Q: The target is the co-chaperonin GroES from Fusobacterium: MSIRPIGNRVLIKTPKAEEKTAGGIILTPSSLKSNPNIGEVIAVGNGEDVKILKTGDRIIHSEYAGTKVKDGNEEYTIIDFDSVLGIVE

The starting binder is this nanobody: QLQLVESGGGLVQAGGSMRLSCAASGTSELISEGWHRQAPGKQRELVAKIVEQFTLYDDSVKGRFTISRDNTKNTVYLQMNSLKVEDTAVYYCAAKERNDSGYRYWGQGTQVTVSS

The predicted pose of the binder on its target:
Amino acid sequence: MSIRPIGNRVLIKTPKAEEKTAGGIILTPSSLKSNPNIGEVIAVGNGEDVKILKTGDRIIHSEYAGTKVKDGNEEYTIIDFDSVLGIVE
Amino acid sequence: QLQLVESGGGLVQAGGSMRLSCAASGTSELISEGWHRQAPGKQRELVAKIVEQFTLYDDSVKGRFTISRDNTKNTVYLQMNSLKVEDTAVYYCAAKERNDSGYRYWGQGTQVTVSS
């Protein structure tokens, strides 16, 4: 599935803590970050505001922003640009 | 209803400085505020945005422009330094309320002309 945001919207993939059994990548609940408001820009819309963002940018966004979209085992979020607080550099 | 009034524009020489102001009237809580500009024959573009304590800038103005907010006056500023002729445009302030409407309020615009 290919998702392209419309207008001043941004498609992001929010990092999730990986969780698995022993013998691989191990993430425990106590090791998870409590602030998952960082996302990677996957695509930007065609609005005037989103032109300052590029695919691959890491952004900080408002809590509870956007609409979640599932594609297989991957979860994406479409957020309004006004929910973008900053770019992690 | 929320109204935005820009002021501070005018004529300035290249290399000069200018400060734009955007006063918001009303009691609505704002989620974001920003400055946009439109040169003749060009599409309007975002110049700077402030959300809470965070600021974002277009690459063409980074290091030269600074957006700030005075909550006691309900006013957002754009300090423009090291102005270039290509900064000539009508500058608009814009704001969104915190509610889910998604509606963006715009000011009337103020002309900034940078002469060489």
């Amino acid at each position: 599935m290919s998702i392209r945001p419309i207008g001043n919207r941004v498609l992001i993939k929010t990092p999730k803590a990986e969780e698995k059994t022993a013998g691989g990548i191990i993430l425990t609940p106590s090791s998870l970050k409590s602030n998952p408001n960082i996302g990677e820009v996957i695509a930007v819309g065609n609005g005037e505001d989103v032109k300052i963002l590029k695919t691959g940018d890491r952004i900080i966004h408002s809590e509870y922003a956007g609409t979640k979209v599932k594609d297989g085992n991957e979860e994406y979020t479409i957020i309004d640009f006004d929910s973008v607080l900053g770019i992690v550099e | 209803q929320l109204q935005l009034v820009e002021s501070g524009g005018g004529l300035v020489q290249a290399g000069g400085s200018m400060r734009l102001s955007c006063a918001a009237s009303g009691t609505s809580e704002l989620i974001s505020e920003g400055w946009h500009r439109q040169a003749p024959g060009k599409q309007r573009e975002l110049v700077a945005k402030i959300v809470e304590q965070f600021t974002l800038y277009d690459d063409s103005v980074k290091g030269r422009f600074t957006i700030s907010r005075d909550n006691t006056k309900n006013t957002v500023y754009l300090q423009m330094n090291s102005l270039k002729v290509e900064d000539t445009a009508v500058y608009y302030c814009a704001a969104k309320e915190r509610n889910d409407s998604g509606y963006r309020y715009w000011g009337q615009g103020t002309q900034v002309t940078v002469s060489s």

A: Every structure and outcome here is a prediction from a modelled interface, not a measurement.

Q: Numbering each chain sequentially, what does S32V do in the binder's CDR1?

A: The modelled interaction gets weaker. Binder S32 rests against target D82 and hydrogen-bonds to it, whereas the valine variant has no reliable placement. Valine lacks a hydroxyl to offer the aspartate, which may be the cost in this setting.

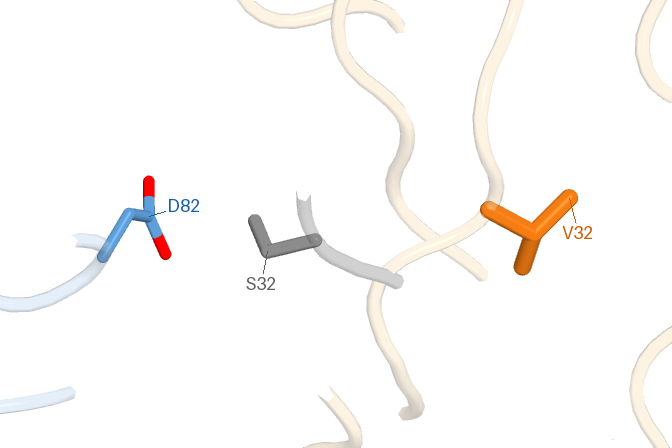
S32V is laid onto the baseline pose beside target D82, with the old side chain gray, the new one orange and the target blue. Only one of the repeated predictions is pictured each time, with dashes for its possible hydrogen bonds; the description keeps to bonds found in a majority of the models.

Q: What about Q53G, in CDR2?

A: The predicted interaction is essentially unchanged, so the baseline stays. Neither glutamine nor glycine keeps a contact with the target here. Binder L46 picks up packing against target I52, without apparent benefit.

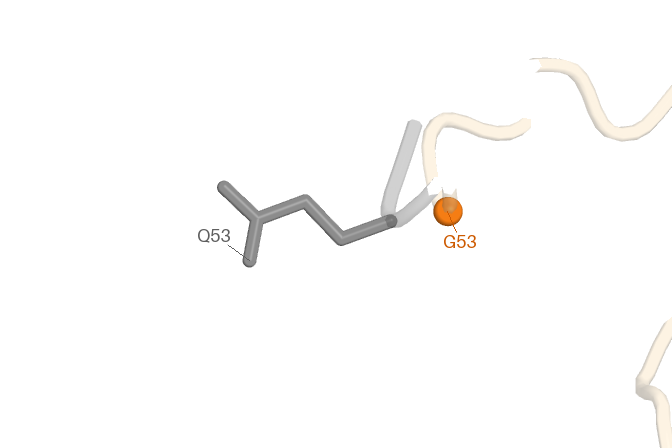
Q53G is shown with no target residue near enough to draw.

Q: How do S32F, F54L, Y57T and R104L fare together?

A: They weaken the modelled interaction. In the baseline, binder S32 hydrogen-bonds to target D82, F54 lies against target L85, Y57 grazes target I52, and R104 in CDR3 forms salt bridges with target D49 and D82. The variant cannot be placed with confidence. Removing polar partners for those aspartates is a plausible cause, but no substitution can be singled out.

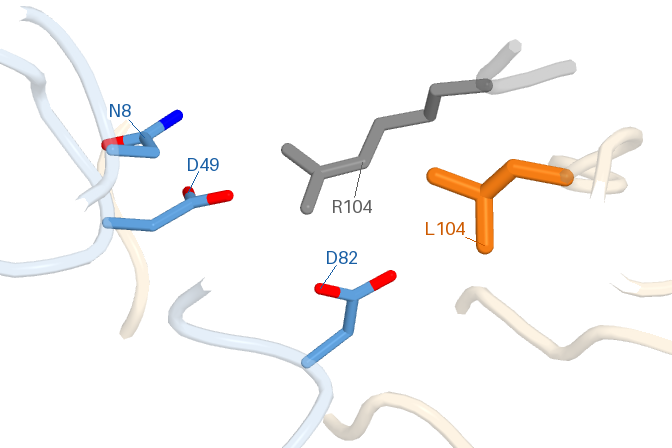
R104L is shown with target N8, D49 and D82.

Q: And the combination K49V, F54V, L56F and K96N?

A: The computed interaction is weaker. Binder K49 in CDR2 and K96 in CDR3 normally pair with the charge of target D82, and that CDR2 lysine also hydrogen-bonds to the backbone of target F81. Binder F54 covers target L85, while binder L56 meets target I52 and G86. No dependable pose emerges for the variant, so lost positive charge and altered hydrophobic fit are both possible reasons.

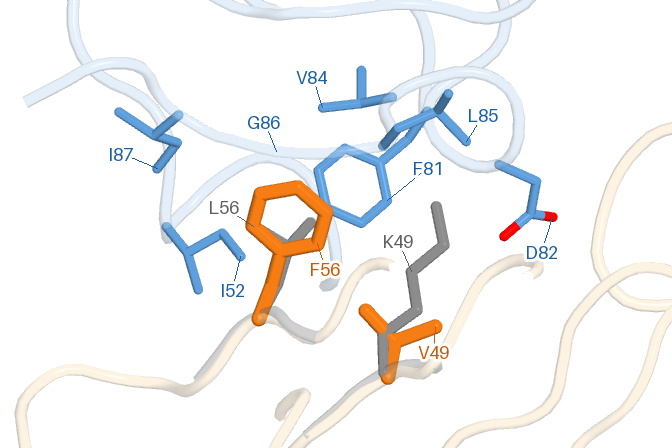
L56F and K49V are overlaid on the baseline pose among target I52, F81, D82 and V84 through I87.

Q: What does F54L do alone?

A: It makes the modelled interaction weaker. The binder's phenylalanine sits against target L85, and with leucine the pose becomes uncertain. Both side chains are hydrophobic, which suggests that the ring's reach or flat shape matters too.

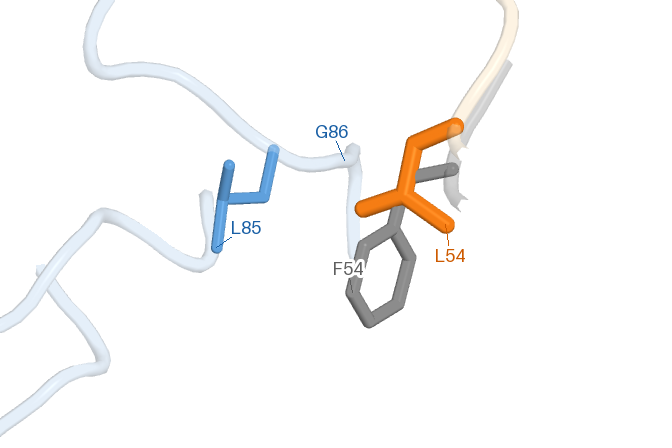
F54L is shown beside target L85 and G86.

Q: What happens with G102S, in CDR3?

A: The modelled interaction gets stronger, and this variant becomes the baseline. Neither residue holds a target contact. Elsewhere, binder L46 gains packing with target I52, while binder K49 loses its packing with target D82 and binder K96 loses its salt bridge to target D80. These shifts do not clearly explain the gain, though serine may make the loop less flexible.

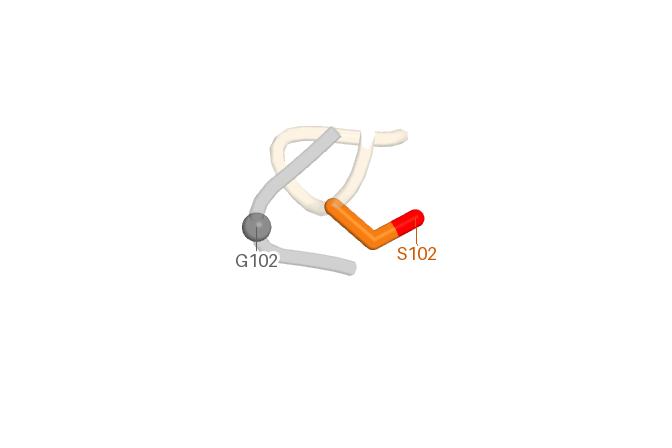
G102S is shown with no target residue within drawing range.

Q: On that baseline, what comes of S32Y, Q53E, E97L and Y103R?

A: A weaker predicted interaction. Of the binder residues replaced, only S32 has a persistent contact, its hydrogen bond to target D82, and the variant has no trustworthy pose. Tyrosine may be too bulky there, but the CDR2 and CDR3 substitutions could also contribute.

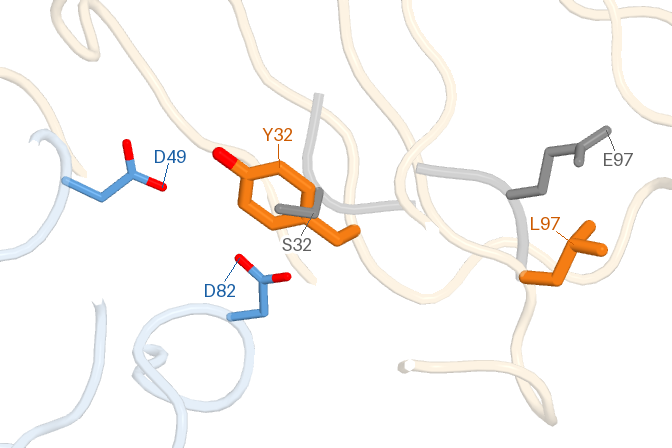
S32Y and E97L are shown with target D49 and D82.

Q: How about I31Y, S32V, E33A and Q53G?

A: Together they strengthen the modelled interaction, and all are carried forward. Binder Y31 brushes target D82, where isoleucine had no lasting contact, and binder V32 packs against that aspartate in place of serine's hydrogen bond. Binder positions 33 and 53 have no steady partner before or after. Binder K49 trades its salt bridge with target D82 for a hydrogen bond to the backbone of target V84. On the starting design, S32V alone is unfavorable and Q53G neutral, so context seems to matter and no single substitution earns the credit.

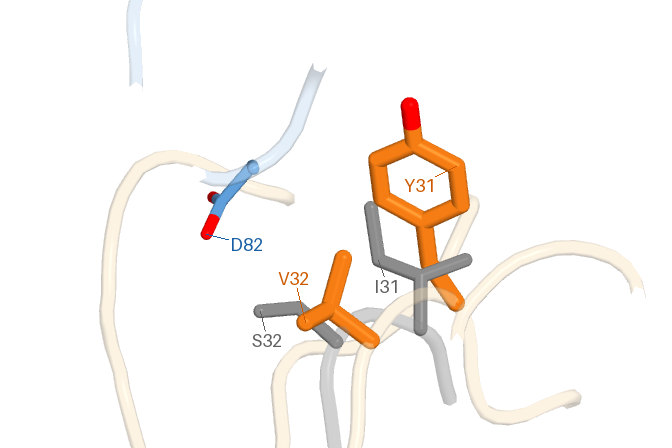
S32V and I31Y are shown next to target D82.

Q: With valine now at that position, what does V32H do?

A: The interaction weakens in the model. Histidine keeps valine's packing against target D82 and adds a hydrogen bond to its backbone. Binder F54 also reaches target I60, and binder R104 gains a salt bridge to target D82. However, packing is lost between binder H36 and target E48, and between binder K96 and target D82. The larger ring may gain local contacts at the expense of the wider fit.

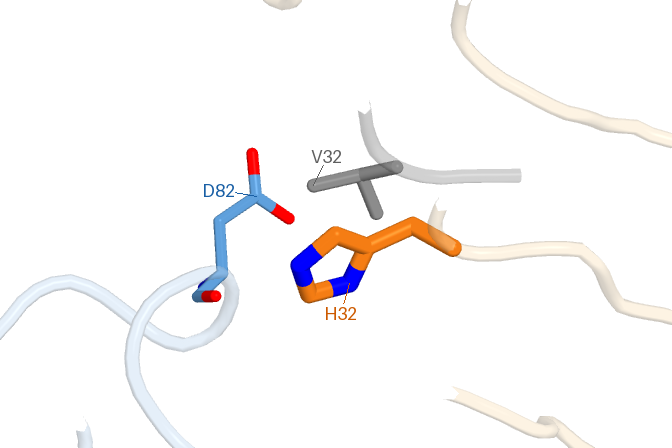
V32H is shown beside target D82.

Q: What is the effect of V51T, in CDR2?

A: The modelled interaction gets much weaker. Binder V51 nestles against target L85, whereas threonine only skims target D82 and the pose shifts. Binder Y31 gains a hydrogen bond to the backbone of target D82, and binder K49 a salt bridge to target D49. Meanwhile, the binder's framework loses the packing of H36 and R44 against target E48, and the hydrogen bond from Q43 to target K51. Threonine is about valine's size, so the likely problem is a hydroxyl at a hydrophobic contact.

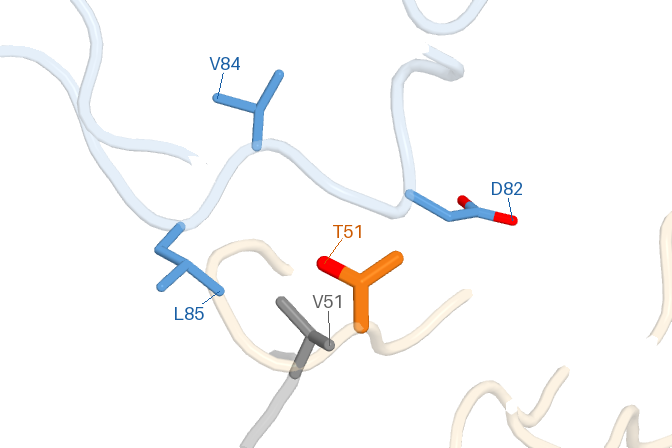
V51T is shown with target D82, V84 and L85.

Q: And its neighbor, E52D?

A: This one makes the predicted interaction stronger and joins the baseline. The binder's side chain shortens but keeps its negative charge, and neither version has a steady target contact. Binder H36 loses packing against target E48, so the contacts leave the improvement unexplained.

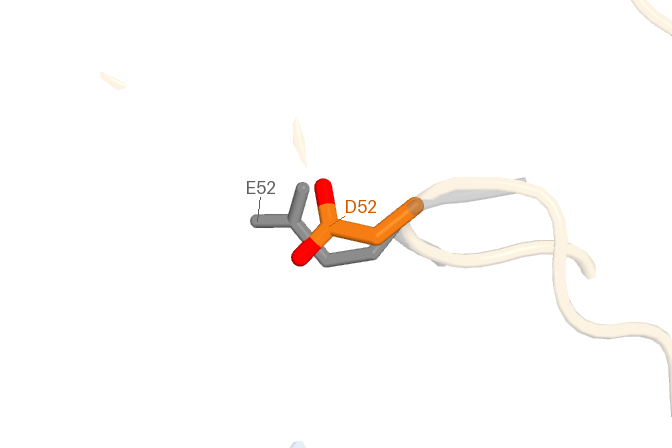
E52D is shown with no target residue close enough to include.

Q: What do V51S, L56R and R104P do as a set?

A: The computed interaction becomes far weaker. In the baseline, binder V51 meets target L85, binder L56 lies across target F81, G86 and I87, and binder R104 forms a salt bridge with target D49. The variant finds no convincing pose. It puts polar or charged groups at hydrophobic contacts and swaps a charge partner for backbone-restricting proline, any of which could hurt.

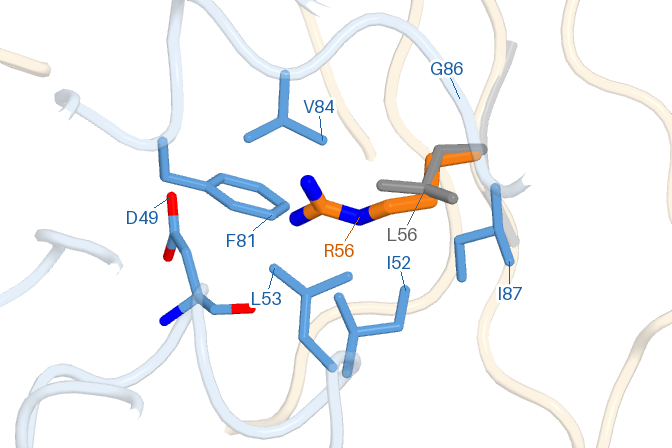
L56R is overlaid on the baseline pose among target D49, I52, L53, F81, V84, G86 and I87.

Q: How does S28V, in CDR1, turn out?

A: The modelled interaction comes out weaker. Neither serine nor valine engages the target consistently from this position, so the contacts offer no explanation.

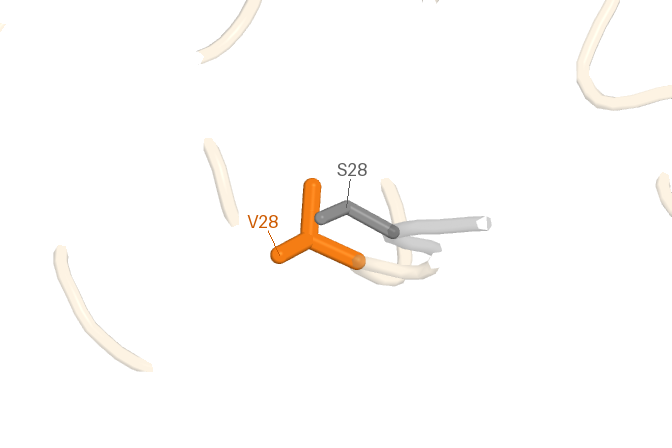
S28V is shown with no target residue near enough to appear.

Q: What about Y57L, R98E and S101R?

A: The predicted interaction grows stronger, making this the new baseline. In the binder, L57 grazes target I52 just as tyrosine does, and position 98 still has no steady contact. Binder R101 makes a new, glancing contact with target D82. Binder Y31 now packs against that aspartate too, while binder L56 loses its packing with target G86. An arginine near the acidic patch may help, but its effect is not isolated.

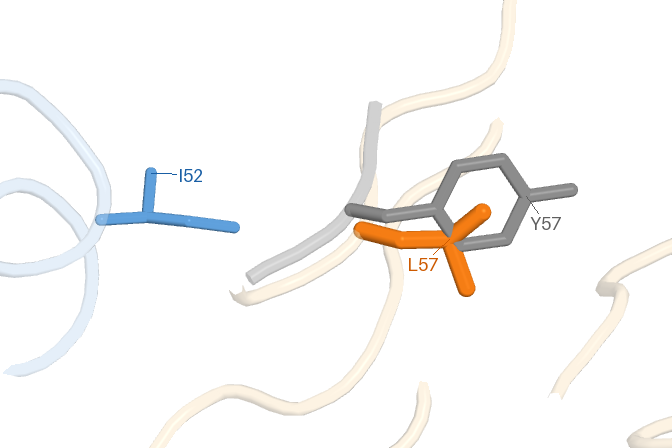
Y57L is shown beside target I52.

Q: What does V32Y do from here?

A: It leaves the modelled interaction much weaker. Binder V32 only lightly touches target D82 in this baseline, and tyrosine packs against it. Binder Y31 gives up its own packing there and hydrogen-bonds to target S62 and S83, while binder K96 gains a salt bridge to target D80. Target E48 loses its hydrogen bond with binder H36 and its packing with binder R44. As with histidine, a ring here seems to disturb the framework's fit.

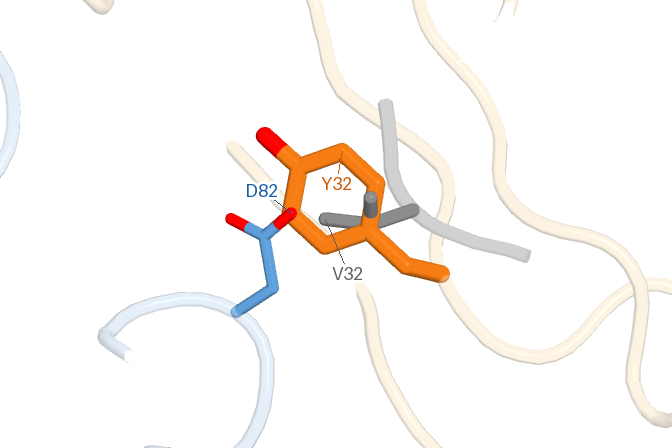
V32Y is shown next to target D82.

Q: And L56G, in CDR2?

A: The predicted interaction weakens sharply. Binder L56 fits against target I52, F81 and I87, and the glycine variant cannot be positioned reliably. Removing the side chain probably leaves that hydrophobic patch uncovered.

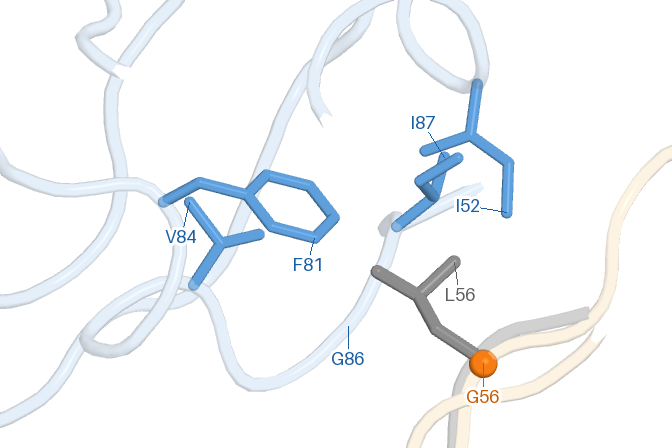
L56G is laid onto the baseline pose with target I52, F81, V84, G86 and I87.

Q: Which design comes out best overall?

A: The one carrying I31Y, S32V, E33A, E52D, Q53G, Y57L, R98E, S101R and G102S. Its modelled interaction is far stronger than the starting design's, and its interface is predicted with confidence.

Its sequence is: QLQLVESGGGLVQAGGSMRLSCAASGTSELYVAGWHRQAPGKQRELVAKIVDGFTLLDDSVKGRFTISRDNTKNTVYLQMNSLKVEDTAVYYCAAKEENDRSYRYWGQGTQVTVSS

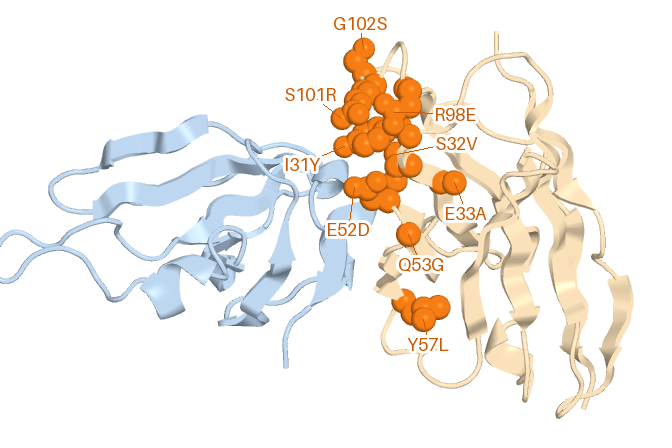
The whole final complex shows the target in pale blue and the binder in pale orange, with side chains that differ from the start as orange spheres.

Q: So what does this target want from a binder?

A: The predictions favor a hydrophobic center bordered by polar and charged partners. Binder V51 and F54 cover target L85, binder L56 meets target I52, F81 and I87, and binder L46 and D58 add packing at target I52. Single substitutions support keeping nonpolar valine at binder position 51, an aromatic ring at 54 and leucine's bulk at 56.

Around the target's acidic residues, the favored design keeps basic side chains and hydrogen-bond donors, though these are not tested individually. Binder K96 pairs with target D82, beside the packing ring of binder Y31. Binder R104 pairs with target D49, and binder R44 and H36 engage target E48. Binder K49 hydrogen-bonds to the backbone of target F81 and V84, while binder Q43 and D59 meet target K51 and K54, respectively.

The models prefer a small residue at binder position 32, serine or valine depending on its surroundings. They disfavor rings there, even when new contacts appear, as well as polar or shrunken side chains in the hydrophobic center and combinations that strip away the basic partners. Loop positions without steady contacts also count, with the predictions favoring binder S28, D52 and S102.